Biochemist: The target is a carboxypeptidase regulatory-like domain-containing protein from Arcicella. Its site is mostly strands and loops, and a 68-residue minibinder is modelled against it.

Target sequence: MKRRTFLSALSILPSMLISCGKDEFPDRPTIITGKVIDENNKPIVGIQLVFGGYYLKGFSPIPTFDEIVETDKDGIYKISYIVPRGQAYLKPLGNTQYDLVTFYDIYIWKNNVYEKMSSSAGQIINGETNTFNFQLRKK

Starting binder: GRVGFRINLRGREVDFYAEDDPESILRMLNLVVAAHDLSDDDAARLREAAIRAFEENRGADLIEFDFQ

Co-folded model of the target and the binder:
Amino acid sequence: MKRRTFLSALSILPSMLISCGKDEFPDRPTIITGKVIDENNKPIVGIQLVFGGYYLKGFSPIPTFDEIVETDKDGIYKISYIVPRGQAYLKPLGNTQYDLVTFYDIYIWKNNVYEKMSSSAGQIINGETNTFNFQLRKK
Amino acid sequence: GRVGFRINLRGREVDFYAEDDPESILRMLNLVVAAHDLSDDDAARLREAAIRAFEENRGADLIEFDFQ
């Protein structure tokens, strides 16, 4: 379970040292990277993924950022972004005209197996490199 | 222009605003899916319902519907 800590911008050096660190939003980029493959373990080019953020007001999400990245010819995606307040998420979407889950089940690599993904990839650790590998299986 | 959505998501009121085009609406629905941990099937149904409501109510300031 993670806690959130706000770092005061009015302090010079001590504010960085006073930071609790656990739920801090560091000023270094969060890196999200991985690969998307098909049922035959072959890379899939052109899959769009959304790396976004939000916080809740009641049950209503308020967006903080929204970045789109696409897999290359080797099925690899990579994006770097400084995540502001709130929660971040990553979700494959397919093309902009196309809802990926209409045609595919999305599996994600966890604990040395591909397991069916729920709503998003999972916990993203801000200021770190996070690797998420997906497999698309035809419905 | 902008359009507002108010969705009764299984007894929870979820509000958001988007630009009045399907791509913007679907982007906002990605936040709803993530925030409420909706299954892939529920997410697909929600997206379809929202886009249908949008297409049927072009020009409205606020679109409301229930989602089970």

Structural biologist: All structures and outcomes here are computed, so experiments might show something different. Each round is compared with the reference, the best design so far. Swaps are in the binder, and the residues they touch are the target's.

Biochemist: E13 grazes F59 and S60, while D41 has no steady partner. Could E13I/D41Q weaken the interaction?

Structural biologist: Unlikely; it should stay similar. I13 grazes the same pair and Q41 stays free, so the start remains the reference.

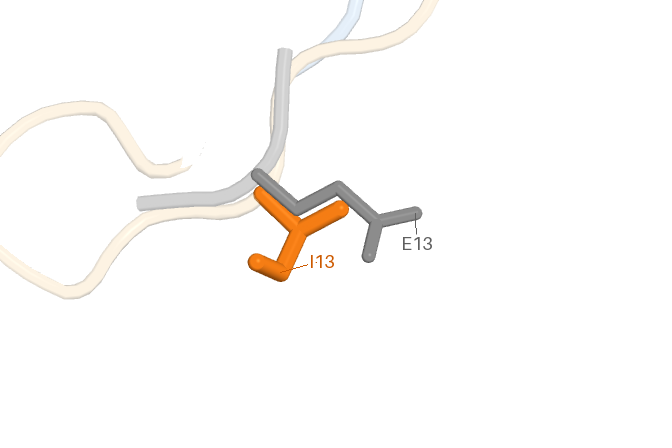
E13I, with the old side chain gray and the new orange; target residues, blue in close-ups, are too distant to appear. These views use one predicted model apiece and draw its polar contacts as dashes; some don't hold up in repeat predictions, and the text doesn't count them.

Biochemist: A35, in the first helix, rests against the target's Y54. If built, would E13Y/A35R beat the reference?

Structural biologist: Probably not; it should fall far short. No reliable binding pose emerges. Arginine may be too large there, though either swap could be responsible.

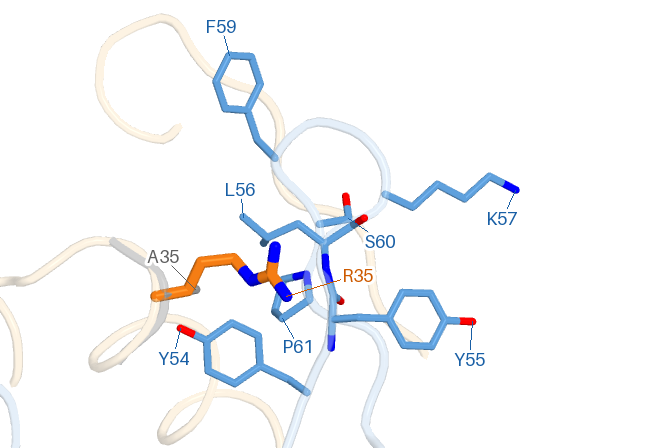
A35R, overlaid on the reference pose near target Y54, L56, K57 and P61.

Biochemist: In the second helix, D40 skims V101, M117 and S118, while the binder's F54 has no steady contact. What happens to affinity with D40F/F54Y?

Structural biologist: Predicted affinity rises sharply, making this the reference. F40 nestles among V101, I106, M117, S118 and S119, with a backbone-to-backbone hydrogen bond to S118. The binder's N30 also reaches K91. Covering that hydrophobic patch plausibly explains the gain, since binder Y54 stays off the target, but the swaps aren't tested separately.

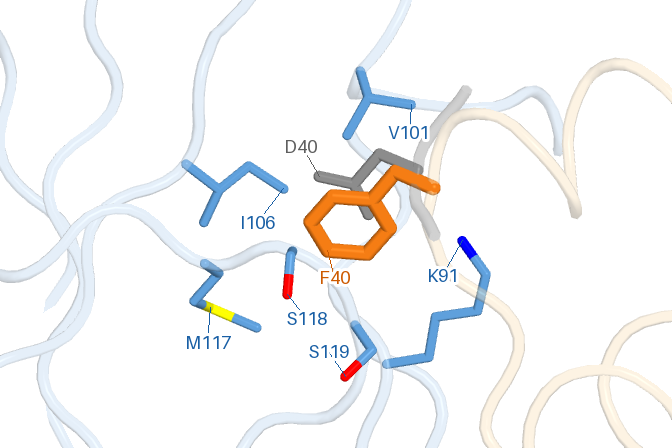
D40F among target V101, I106, M117, S118 and S119.

Biochemist: R12 lies against F59, and A35 now touches Y54 and P61. Could R12L/A35I weaken binding?

Structural biologist: Yes, a large loss is predicted. Without a trustworthy pose, contacts can't tell us why.

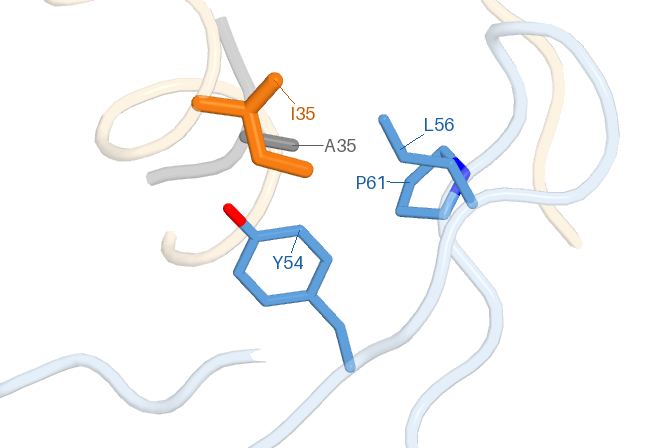
A35I beside target Y54, L56 and P61.

Biochemist: L31 meets Y54, P61, P63 and Y89, while D21 sits unengaged in a loop. Would D21S/L31T outdo the reference?

Structural biologist: Probably not; they're predicted to be even. T31 keeps Y54 and P61 and hydrogen-bonds to Y89, perhaps offsetting the lost contact with P63.

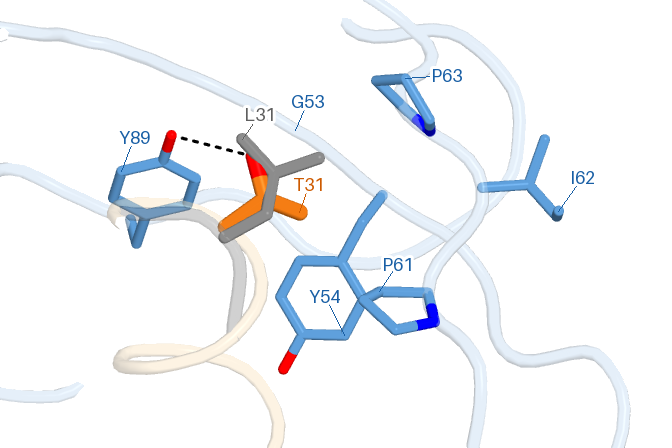
L31T near target Y54, P61, P63 and Y89.

Biochemist: R47, in the second helix, forms a salt bridge with D99 but sits near the positive K91. What does A35I/R47D do to affinity?

Structural biologist: Modelled affinity falls. I35 still touches Y54 and P61, but D47 finds no partner, the pose shifts, and F40 loses its hydrogen bond. Added bulk or the missing bridge could be the cause.

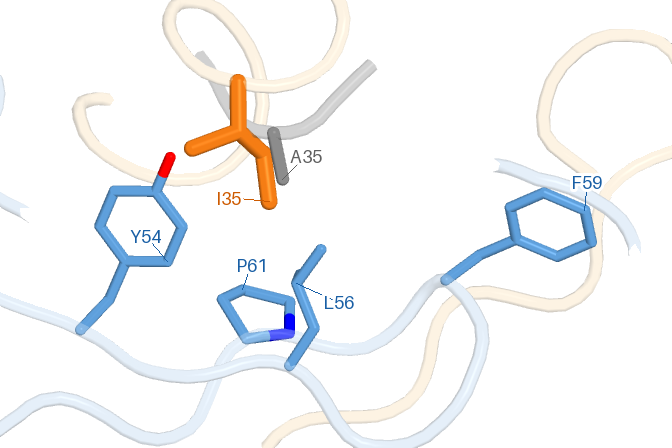
A35I with target Y54, L56, F59 and P61.

Biochemist: F40 occupies the hydrophobic patch, and R47 pairs with D99. Could F40Y/R47M weaken the interaction?

Structural biologist: Yes, it's expected to. Y40 keeps the ring's contacts and adds a hydrogen bond to the S119 backbone, while M47 disengages. I suspect the lost bridge, though burying a hydroxyl could also cost something.

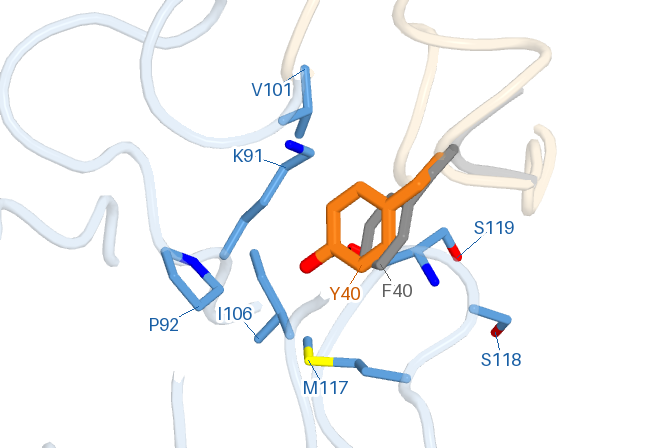
F40Y among target V101, I106, M117 and S119.

Biochemist: Neither D20 nor S24 steadily touches the target. Assuming D20R/S24A were built, would it bind better?

Structural biologist: Probably not; the prediction is a tie. Both replacements stay out of contact too, which likely explains it.

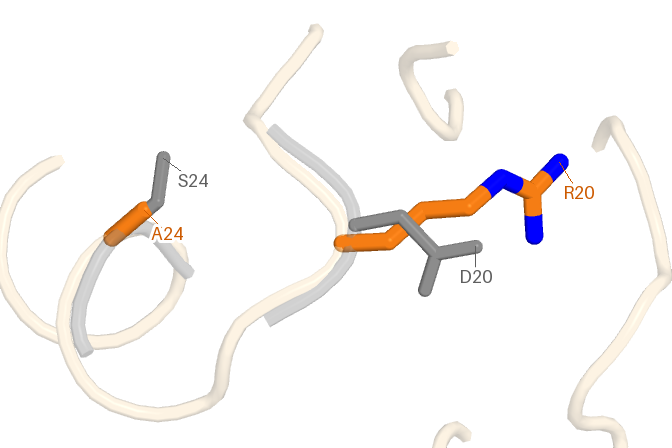
D20R/S24A, with no target residue near enough to draw.

Biochemist: D15 makes a backbone hydrogen bond to S60, and R47 bridges to D99. What happens with D15N/R47E?

Structural biologist: Predicted affinity holds steady. N15 keeps the bond, which needs no particular side chain. E47 forms a salt bridge with K91 instead, suggesting either partner serves. The shorter aspartate may simply have lacked the reach.

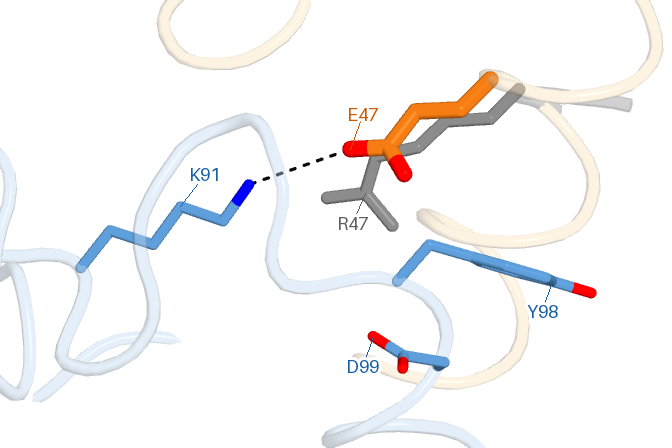
R47E near target K91, Y98 and D99.

Biochemist: A34 sits against Y89, and R47 against D99. Could A34V/R47K weaken binding?

Structural biologist: Unlikely; it should stay similar. V34 still meets Y89 and K47 preserves the bridge, so these modest changes seem tolerated.

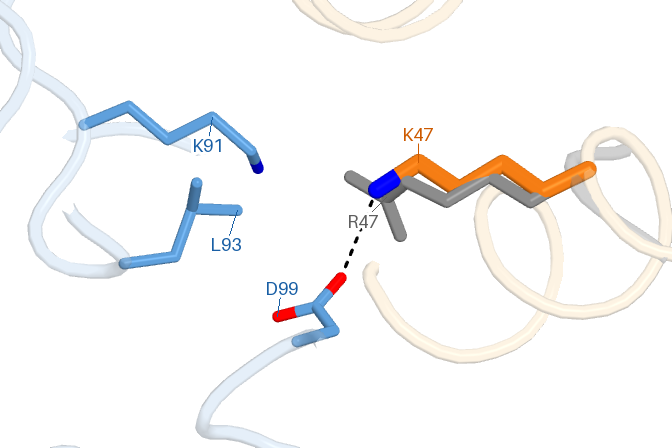
R47K beside target K91, L93 and D99.

Biochemist: F40 covers the patch around I106, while A44 has no steady partner. Would F40S/A44N beat the reference?

Structural biologist: Probably not; it's predicted to be far weaker. S40 retains the backbone bond to S118 but loses all the packing, and N44 only brushes V101 and K139. That suggests the bond alone can't replace the ring.

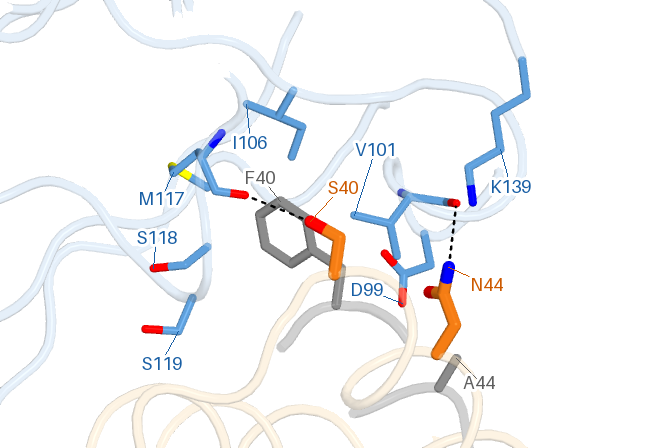
F40S/A44N with target V101, I106, M117, S118 and K139.

Biochemist: With D15 bonded to S60 and A34 against Y89, how does affinity respond to D15S/A34W?

Structural biologist: Computed affinity falls. S15 keeps the bond and W34 touches Y89 and S120, but the binder's R27 loses its salt bridge with D66. The large ring may nudge the helix.

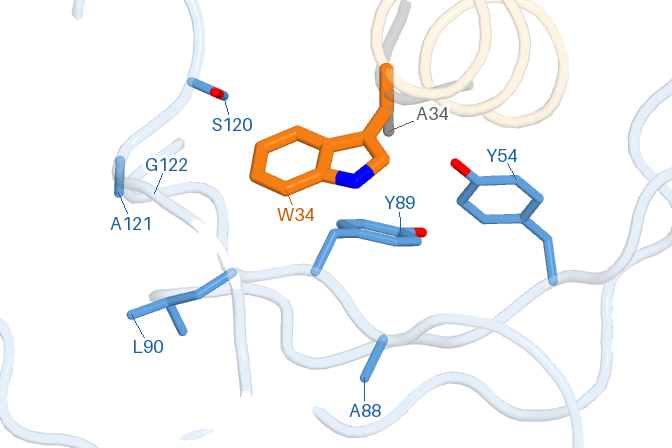
A34W near target Y54, Y89 and S120.

Biochemist: M28 leans on P63, and R47 pairs with D99. Could M28Q/R47L weaken the interaction?

Structural biologist: Yes, that's the prediction. Q28 scarcely reaches P63, and L47 trades the bridge for contact with Y98. Either loss could matter.

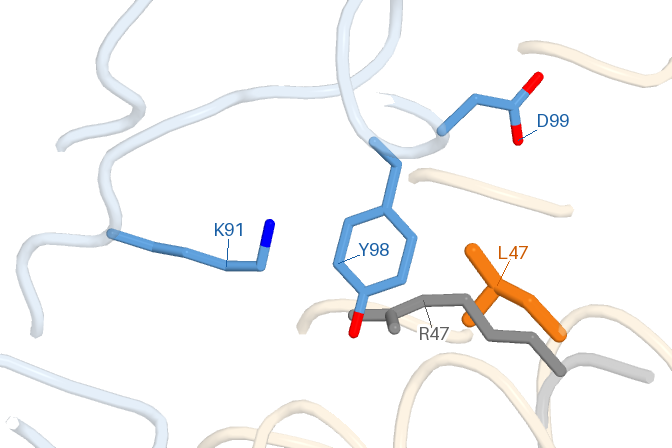
R47L beside target K91, Y98 and D99.

Biochemist: R12 contacts F59, and A34 contacts Y89. If built, would R12I/A34L bind more tightly?

Structural biologist: Probably not; it should fall short. Both keep their partners, but the binder's V14 loses F59. Altered strand packing or crowding by leucine might be responsible.

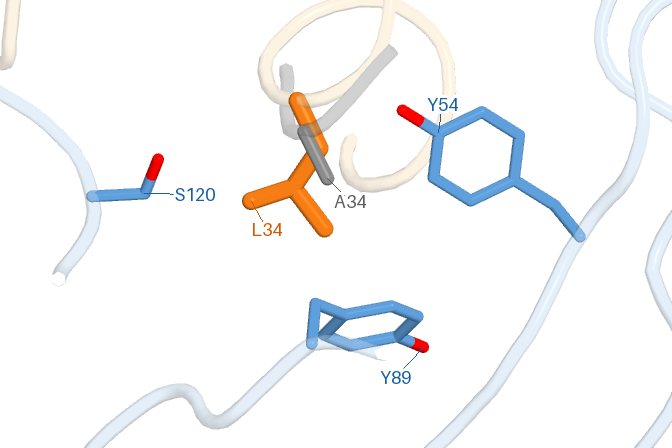
A34L with target Y54, Y89 and S120.

Biochemist: E13 skims F59 and S60, while L31 lies among the target's tyrosines and prolines. What does E13D/L31E do to affinity?

Structural biologist: Predicted affinity drops steeply, and no dependable pose remains. Burying a negative charge among those rings is a plausible cause, though unproven.

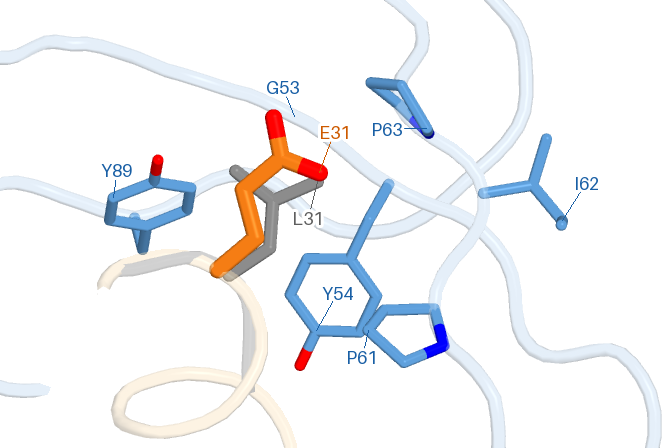
L31E, overlaid on the reference pose near target Y54, P61, P63 and Y89.

Biochemist: E13 is peripheral, and A34 adjoins Y89. Could E13V/A34F weaken binding?

Structural biologist: Yes, it's expected to. V13 stays peripheral, while F34 reaches Y54, Y89 and S120. Those added contacts don't explain the loss, but tryptophan and leucine also hint at limited room here.

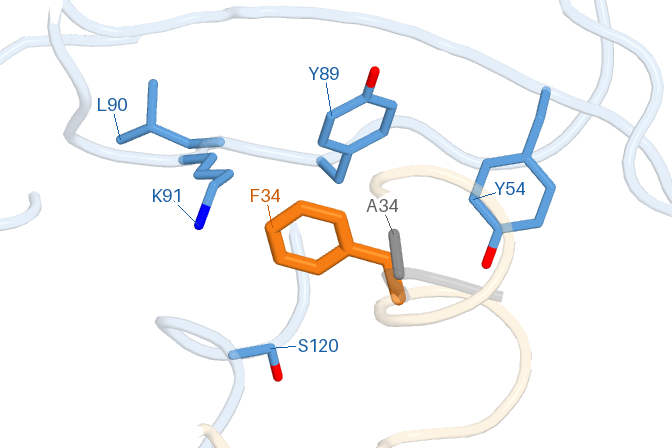
A34F beside target Y54, Y89 and S120.

Biochemist: L31 touches Y54, P61, P63 and Y89, and E48 has no steady contact. Would L31H/E48R beat the reference?

Structural biologist: Most likely, yes; predicted binding improves, and it becomes the reference. H31 keeps P61, P63 and Y89 while hydrogen-bonding to Y89 and the G53 backbone. R48 stays free. Elsewhere, binder V33 gains K91, F40 gains P92, A44 gains D99, and R47 no longer sits close to K91. Histidine's ability to both pack and hydrogen-bond may explain the gain, though E48R could contribute.

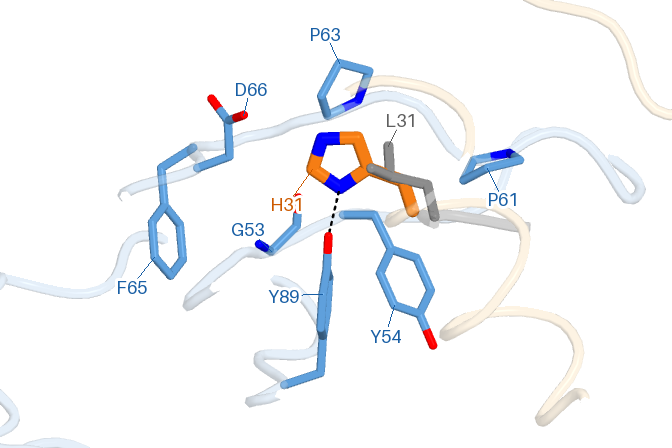
L31H among target G53, P61, P63 and Y89.

Biochemist: Which design comes out best overall?

Structural biologist: The one carrying L31H/D40F/E48R/F54Y, predicted to bind far better than the start.

Its sequence: GRVGFRINLRGREVDFYAEDDPESILRMLNHVVAAHDLSFDDAARLRRAAIRAYEENRGADLIEFDFQ

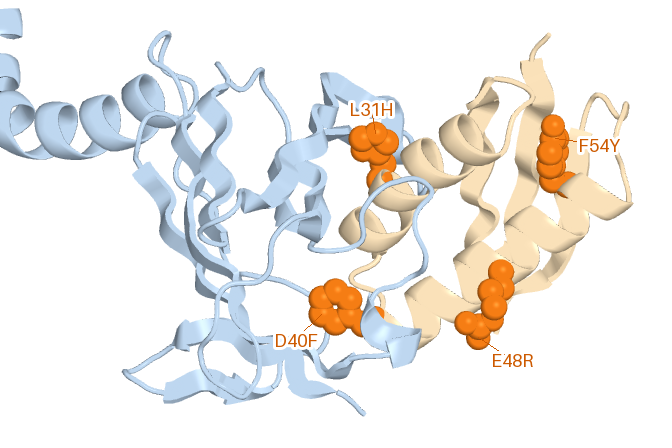
The final complex, with the target pale blue, the binder pale orange and the changed side chains as orange spheres.

Biochemist: So what does this target want from a binder?

Structural biologist: The swaps come in pairs, so single-position preferences are inferences. The predictions favor phenylalanine at binder position 40, against V101, I106 and M117, and histidine at 31, bonding to G53 and Y89. Position 47 suits a long, charged side chain that reaches D99 or K91. Around these, the binder keeps R12, V14 and H36 on F59, the backbone at 15 bonded to S60, and R27 paired with D66.

They also favor small residues against the target's tyrosines: alanine or valine at 34, and alanine at 35. They argue against bulk at those two positions, glutamate at 31, losing the ring at 40, and leaving 47 without a salt bridge.